# Side-chain swaps in a minibinder against a DinB-like protein

The surface covered by the binder combined a cluster of histidines and a glutamate with several aromatic patches and loops bearing hydrophobic and basic side chains. It belonged to a DinB-like domain-containing protein from Bacteroidota, of which the sequence used may represent a single domain.

Target sequence: MMRIGRPNLDDAPAWYGYFFDLAPGDDLLEALENSKQYTLELMSTIPAEKEDFAYAEGKWTIKQAFIHLADEERYYAYKAFCYSRQTNVHLEIPMGENYAKDFNVSKRSFKDITDDYLAVRNATIILFKGMSNEMLDFKDFPVTPTYTARSLGWFAVGHNLHHCKLIKEKYLGQ

Starting minibinder, 79 residues: SKVRELLIDFIENFAGENEAINEPLRFLYDYLMFSDDDDDDDDDDDIKLVIKVLEDIIKDFDGDVKKKAKKILKEVKKN

A model of the two together, with the target as the first chain:
Amino acid sequence: MMRIGRPNLDDAPAWYGYFFDLAPGDDLLEALENSKQYTLELMSTIPAEKEDFAYAEGKWTIKQAFIHLADEERYYAYKAFCYSRQTNVHLEIPMGENYAKDFNVSKRSFKDITDDYLAVRNATIILFKGMSNEMLDFKDFPVTPTYTARSLGWFAVGHNLHHCKLIKEKYLGQ
Amino acid sequence: SKVRELLIDFIENFAGENEAINEPLRFLYDYLMFSDDDDDDDDDDDIKLVIKVLEDIIKDFDGDVKKKAKKILKEVKKN
């Protein structure tokens, strides 16, 4: 059974450390599975009347927050995929006000959003299962800051849990 | 708030400029859309993380990016 241990801090920007601290454990595949189950459980607890709730003007609704979570993981998993194949990625990151306008949220049920998150996370888990240590730790790009597939995977777990924490605290009052 | 306005302007001016700046800008956007609220509670853990992101940008970049990041950091630390 292959363990995917935690990254060297030099293989990520310093601010990634906050997210690494949120991600418990010492095996990425276990952390991805556990954070998946945690997120699905949180989604199952969202009252129907809160699905379109935003705690303040200009903030995402709960549905939009979970759409964004799946979209973010697509980006970081794709970057990890590229790095594991010794390929740098040069992508413009979708961000800003226009990004959220195209979530098509009015046509998406909470079940569809949950299914999207699950499909993305399961693909991420399978992607990392297929990586050797050499693939996980490749970093021979002339870019700053440095990244590896390993650090991006652990960031994805921490980022997932960070957003779950915010939803609980800001949207649900927990 | 003034910090929110400065962050929005920062993101709009530099988003898409290069791969290296886009990721920390994406986090600052996440902060604006999830964490930042108009009640201006500057003591929370999320503002401390914004400070760390800005400090990393100042360390890693030069020119206008660095100058504007320094201006924002100064404003954040005032409040």
């Amino acid at each position: 059974m292959m363990r995917i241990g935690r990254p060297n801090l030099d293989d990520a920007p310093a601010w990634y450390g906050y997210f690494f601290d949120l991600a418990p454990g010492d095996d990425l595949l276990e952390a991805l599975e556990n954070s998946k189950q945690y997120t699905l459980e949180l989604m199952s607890t969202i009252p129907a009347e809160k699905e379109d709730f935003a705690y303040a003007e200009g903030k995402w609704t709960i549905k939009q927050a979970f759409i964004h979570l799946a979209d973010e993981e697509r980006y970081y998993a794709y970057k990890a995929f590229c790095y594991s194949r010794q390929t740098n990625v040069h992508l413009e990151i979708p961000m800003g006000e226009n990004y959220a306008k195209d979530f098509n949220v009015s046509k998406r049920s909470f079940k569809d959003i949950t299914d999207d998150y699950l499909a993305v996370r399961n693909a991420t888990i399978i992607l990392f299962k297929g990586m050797s240590n050499e693939m996980l730790d490749f970093k021979d790009f002339p870019v700053t800051p440095t990244y590896t597939a390993r650090s991006l995977g652990w960031f994805a777990v921490g980022h997932n849990l960070h957003h779950c924490k915010l939803i609980k605290e800001k949207y649900l009052g927990q | 708030s003034k910090v929110r306005e400065l962050l929005i302007d920062f993101i709009e001016n530099f988003a898409g400029e290069n791969e290296a700046i886009n990721e920390p800008l994406r986090f600052l956007y996440d902060y604006l859309m999830f964490s930042d609220d108009d009640d201006d509670d500057d003591d929370d853990d999320d503002i401390k993380l914004v400070i760390k992101v800005l400090e990393d940008i100042i360390k890693d970049f030069d020119g206008d990016v660095k100058k504007k990041a320094k201006k924002i950091l100064k404003e954040v630390k005032k409040n």

All structures and binding effects described here were computed, and none was measured.

The binder's second helix made most of the starting contacts. Its E23 and F27 lay against target W15 and neighbouring aromatics, its R26 paired with target E72, and its D30 hydrogen bonded to target H68 and H159. Further along, binder Y29, M33 and F34 gathered around target W60. The first and third helices added flanking contacts. Each step applied one or two swaps to the best binder so far, called the reference, and was judged against it.

## The second helix along target W60 and the histidines

Step 1, Y to N at position 29, was predicted to be neutral. The tyrosine had rested against target W60, M95, G96 and Y99 and hydrogen bonded to the G96 backbone, whereas asparagine held no lasting contact. New hydrogen bonds elsewhere, including one from binder E19 to the backbone of target L91, may have compensated. The starting design remained the reference.

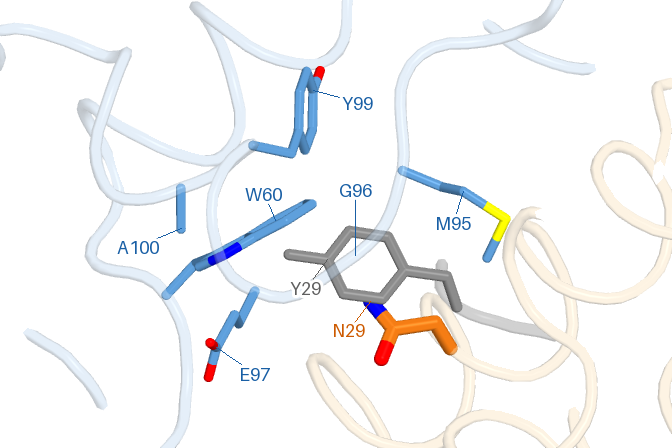
Y to N at position 29, with the old side chain gray, the new one orange, and target residues including W60, M95 and Y99 blue. The close-ups each come from a single predicted structure, whose polar contacts are dashed; the text counts only contacts that most of the models share.

In step 2, D to K at position 30 was predicted to be strongly deleterious. Aspartate had hydrogen bonded to target H68 and H159 and touched H163, despite the like charge of E72 nearby. The lysine variant could not be placed reliably, so its contacts were unknown. A short carboxylate plausibly suited the histidines better than a long cation did.

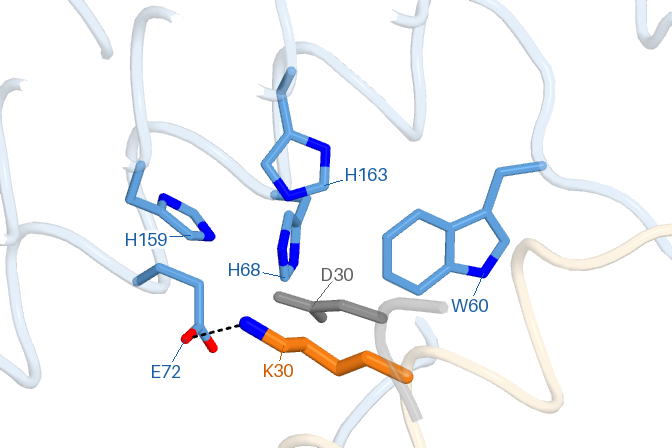
D to K at position 30, with target H68, E72, H159 and H163.

Step 3 swapped F to L at position 34 and was predicted to be beneficial. Leucine kept the backbone hydrogen bond to target Y55 and the packing against W60, A65 and H163, but gave up H68 and L166. Elsewhere, binder E23 gained a salt bridge to target K79, and binder D46 a hydrogen bond to target H162. The smaller hydrophobe may have let the helix settle better. This design became the reference.

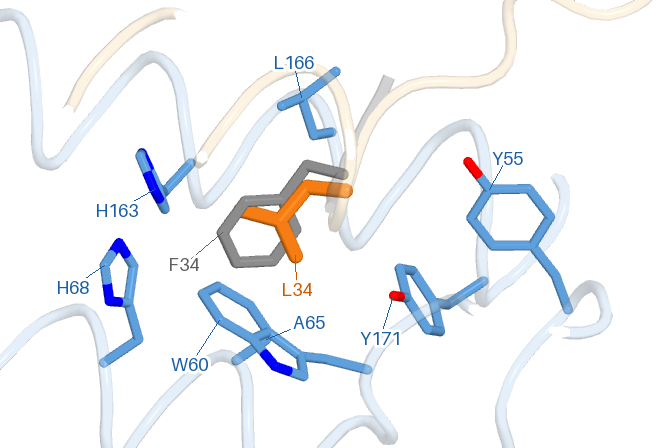
F to L at position 34, with target Y55, W60, A65 and H163.

A deleterious effect was predicted for step 4, S to E at position 35. Glutamate retained the backbone hydrogen bonds to target Y55 and K59, bonded to H162 and touched L166. However, binder D46 lost its own bond to target H162, and binder D30 its bond to target H159, suggesting that the new contacts came at the expense of existing ones.

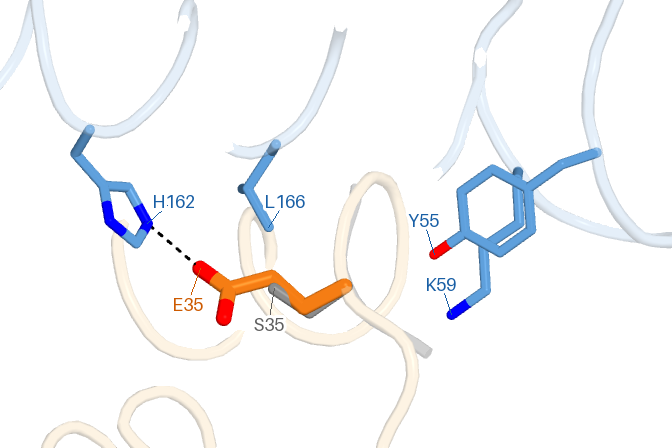
S to E at position 35, with target Y55, K59, H162 and L166.

Step 5 combined Y to S at position 29 with S to A at position 35, and was predicted to be deleterious. Serine only grazed target M95 and G96, where the ring had packed, while alanine preserved the backbone bonds of position 35. Binder L25 also left target M95. Thinner packing on this loop was a possible cause, although the swaps were not separated.

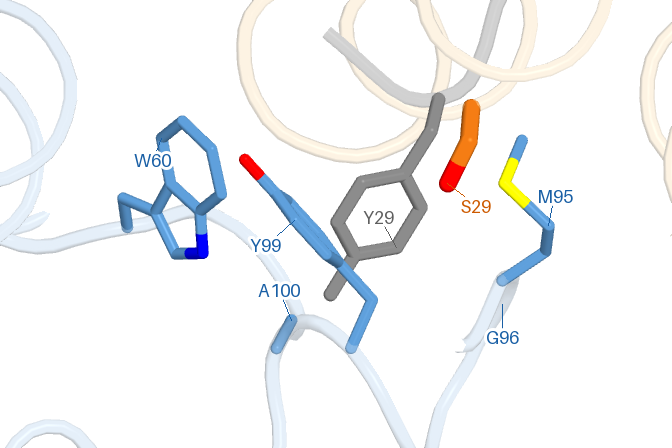
Y to S at position 29, with target W60, M95, G96 and Y99.

For step 6, Y to T at position 29 with D to M at position 36, the prediction was neutral. Of the tyrosine's partners, threonine kept only target W60. Methionine traded the aspartate's contacts with target Y55 and K170 for a backbone hydrogen bond to K59. The ring again seemed dispensable in some settings, and the reference was unchanged.

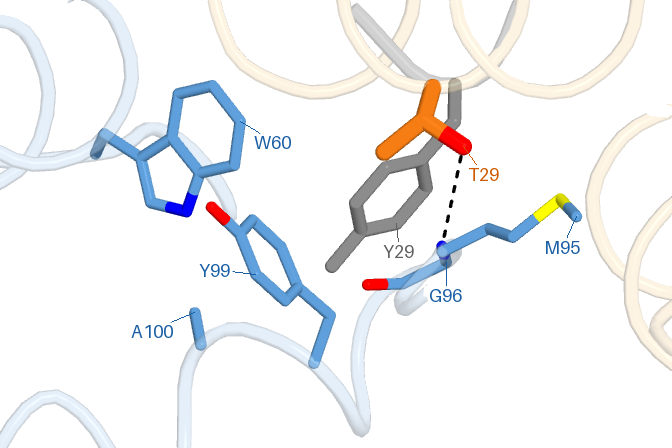
Y to T at position 29, with target W60, M95, G96 and Y99.

## The flanking helices and the surface around target W15 and E72

Step 7, R to E at position 4 with A to S at position 15, was predicted to be deleterious. Glutamate turned a like-charge approach to target K59 into a salt bridge, but serine scarcely reached target M95, against which alanine had packed. Binder E23 also lost its salt bridge to target K79. Repairing an apparent charge conflict was thus not enough to improve the design.

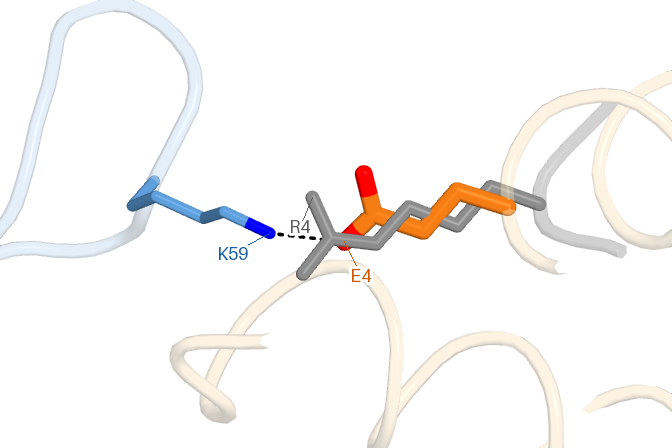
R to E at position 4, with target K59.

In step 8, V to R at position 53 and D to N at position 60 were together predicted to be strongly deleterious. Valine had contacted target W15 and aspartate target T144, and neither replacement found a stable partner. The binder shifted, bringing its L6 and L7 onto target W15. A long, charged arginine may have fitted poorly where a compact hydrophobe had met the indole ring, but neither swap was tested alone.

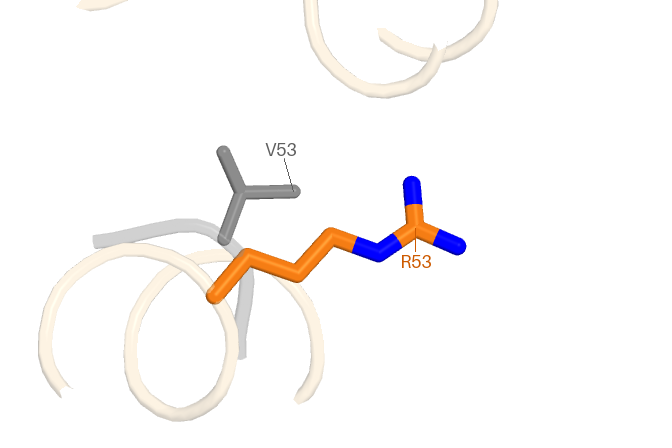
V to R at position 53, with the old binder overlaid on the new pose and no target residue near enough to draw.

Step 9 paired R to L at position 4 with R to Q at position 26, and the predicted effect was deleterious. Leucine left the vicinity of target K59 without finding another partner. Glutamine touched target I93 and M95 but, being uncharged, could not replace the arginine's salt bridge to E72. The binder again moved, consistent with that bridge helping to position it.

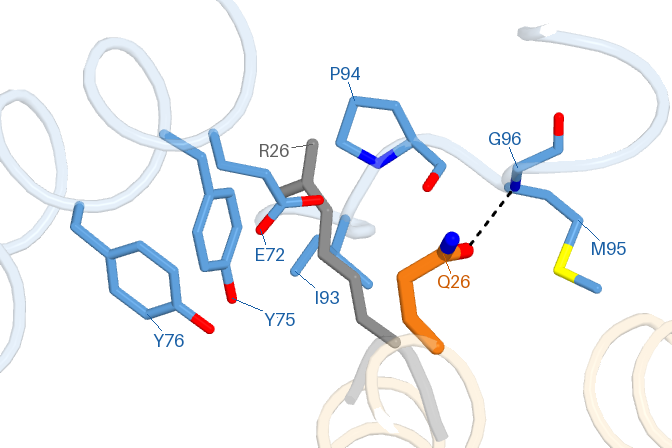
R to Q at position 26, with target E72, Y76, I93 and M95.

Step 10, E to D at position 23 with K to R at position 68, was predicted to be beneficial. Aspartate stayed among target W15, Y16, Y76 and Y147, kept the hydrogen bonds to Y16 and Y147, and exchanged the K79 salt bridge for a hydrogen bond to Y76. Binder R26 also gained a bond to target Y76, and binder D30 one to target H163. Binder position 68 had no persistent target contact in either form, so the shorter acid was the likelier cause, though this was not isolated. Both swaps joined L34 in the new reference.

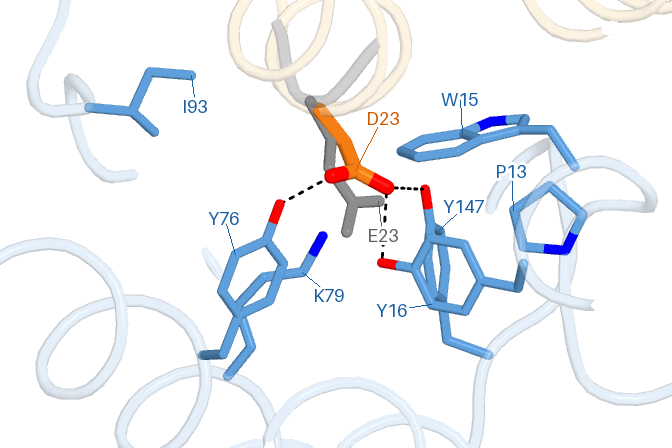
E to D at position 23, with target W15, Y16, Y76, K79 and Y147.

## The target loops around K59 and I93

Step 11 introduced L to E at position 34 and D to Q at position 36, a pair predicted to be strongly deleterious. Glutamate stayed against target W60 and hydrogen bonded to H163, but lost the leucine's packing on A65 and L166. Glutamine lost the backbone bond to target K59. Placing a charge in a largely nonpolar site probably added to the cost.

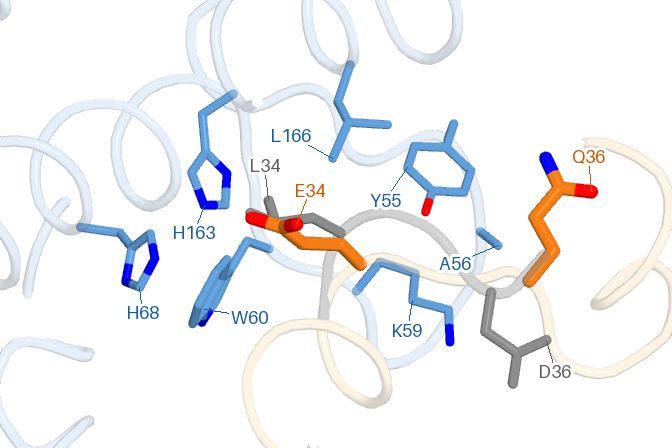
L to E at position 34 and D to Q at position 36, with target Y55, K59, W60 and H163.

The prediction for step 12, D to N at position 9 with N to F at position 22, was deleterious. Position 9 made no regular target contact before or after. Phenylalanine lay against target L91 and I93, where asparagine had met I93 and M95. Binder E19 lost its links to target Y75 and K79, and binder R26 its bond to target Y76, perhaps because the ring crowded these polar neighbours.

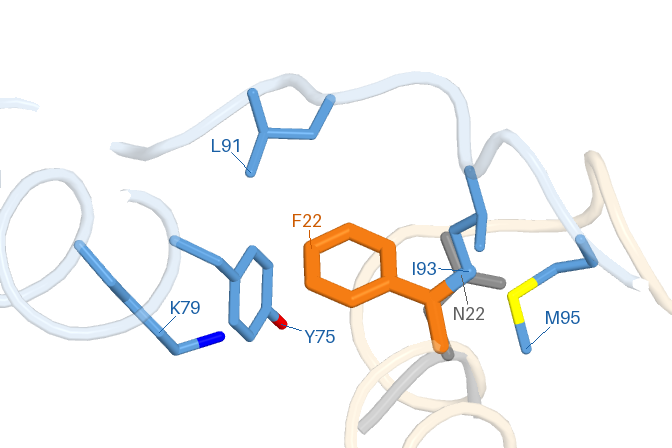
N to F at position 22, with target Y75, K79, L91, I93 and M95.

Made alone in step 13, D to Q at position 36 was predicted to be deleterious. The backbone bond to target K59 gave way to glancing contact with Y55 and K59, and binder R26 lost hold of target Y76. Since methionine had made that backbone bond in the neutral step 6, loop geometry may have mattered more than charge. The loss was smaller than in step 11, implying that glutamate at position 34 had contributed there.

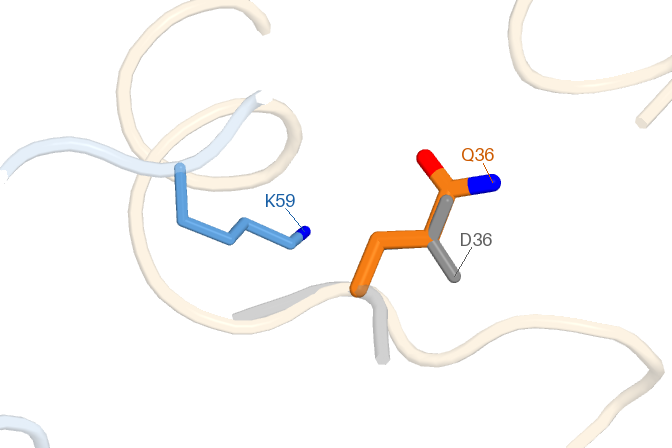
D to Q at position 36, with target K59.

Step 14, F to Y at position 10 with Y to N at position 29, was predicted to be deleterious. Neither ring at position 10 engaged the target steadily. Asparagine merely brushed target W60, G96 and Y99 and lacked the tyrosine's hydrogen bond. Because the same swap had been neutral in step 1, the contacts did not settle whether position 10 or the altered reference made the difference.

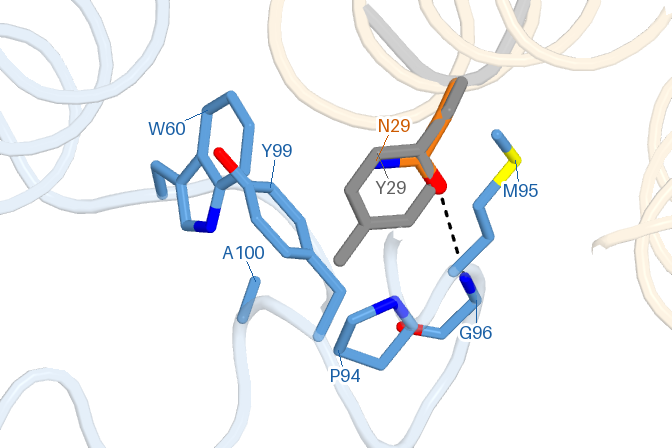
Y to N at position 29, with target W60, M95, G96 and Y99.

In step 15, N to F at position 22 accompanied L to E at position 34, with a deleterious predicted effect. Phenylalanine left target M95 and packed along L91, E92 and I93. Glutamate again bonded to target H163 while losing A65 and L166. Both changes resembled those seen earlier, and their shares of the loss could not be assigned.

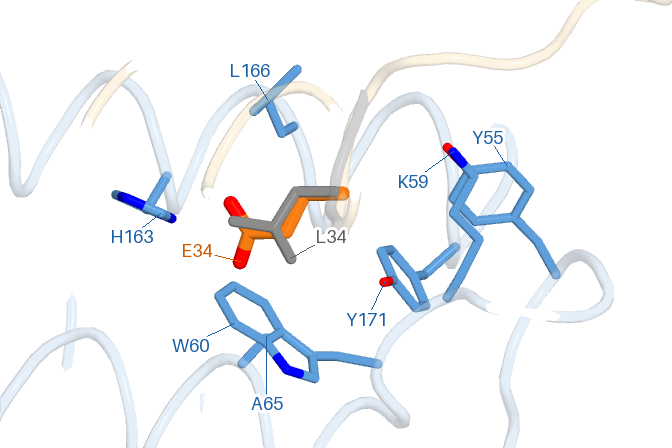
L to E at position 34, with target W60, A65, H163 and L166.

Step 16, R to L at position 4 with R to F at position 26, was predicted to be strongly deleterious. Leucine again had no lasting partner. Phenylalanine packed against target H68, E72, Y75 and I93, but could supply neither the arginine's salt bridge to E72 nor its hydrogen bonds to Y76 and H159. The binder shifted, suggesting that packing could not replace this polar network. As in step 9, a contribution from position 4 could not be excluded.

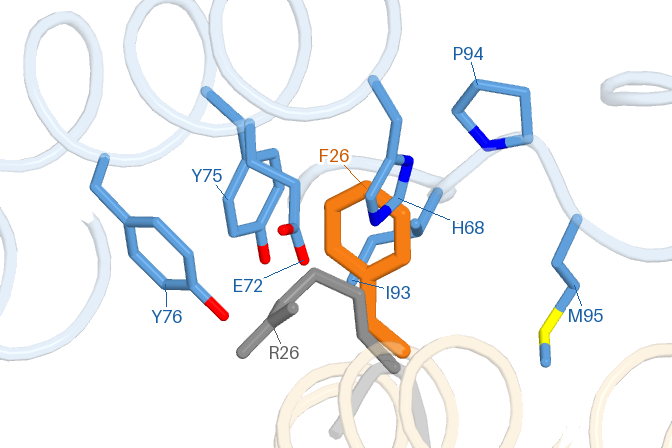
R to F at position 26, with target H68, E72, Y75, Y76 and I93.

On its own in step 17, N to F at position 22 was predicted to be deleterious. The ring touched target I93 and M95 just as asparagine had, so its own contacts explained little. Binder R26, however, lost its hydrogen bond to target Y76, as in every design carrying this swap, which pointed to an indirect cost.

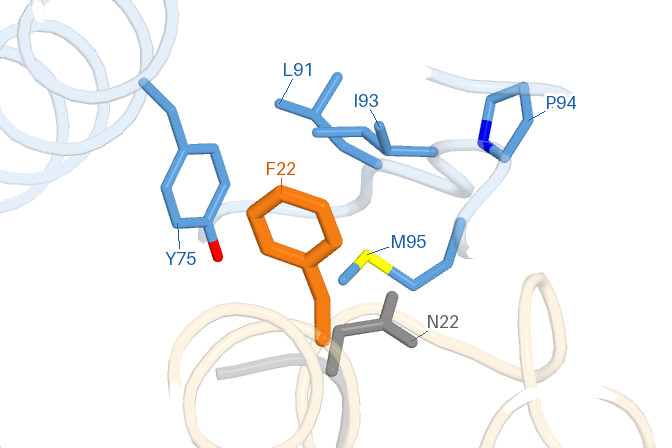
N to F at position 22, with target Y75, L91, I93 and M95.

## The interface as a whole

The best design was that of step 10, carrying E to D at position 23, F to L at position 34 and K to R at position 68. It was predicted to be far better than the start, and its interface was modelled with confidence.

Final sequence: SKVRELLIDFIENFAGENEAINDPLRFLYDYLMLSDDDDDDDDDDDIKLVIKVLEDIIKDFDGDVKKRAKKILKEVKKN

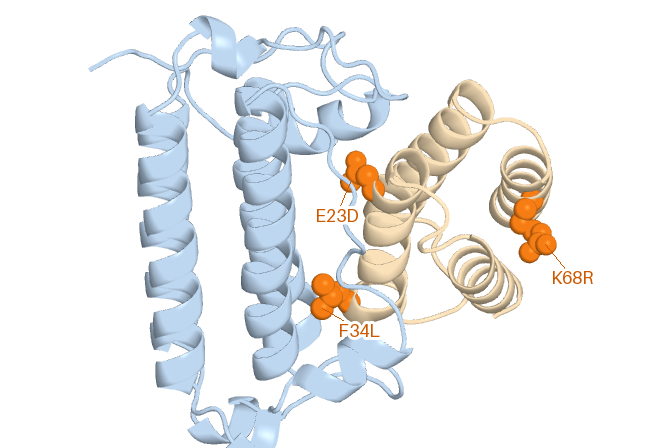
The whole final complex, with the target pale blue, the binder pale orange and side chains that differ from the start as orange spheres.

The predictions favored a binder anchored by a polar core on its second helix. This comprised a short acid at position 23 among the target's tyrosines, arginine at position 26 reaching target E72 and Y76, and aspartate at position 30 facing the histidines. Around it they favored modest hydrophobes: leucine over phenylalanine or glutamate at position 34 and, on less direct evidence, valine at position 53 against target W15. Binder position 29 was sometimes replaceable despite its broad contacts, although no replacement improved on tyrosine.

The single swaps to avoid were lysine at position 30, phenylalanine at 22, glutamate at 35 and glutamine at 36. Paired swaps also argued against removing the arginine at 26 or placing one at 53. Overall, the predictions favored side chains that preserved the polar core and the binder's backbone bonds to target Y55 and K59 over those that added a local contact while disturbing them.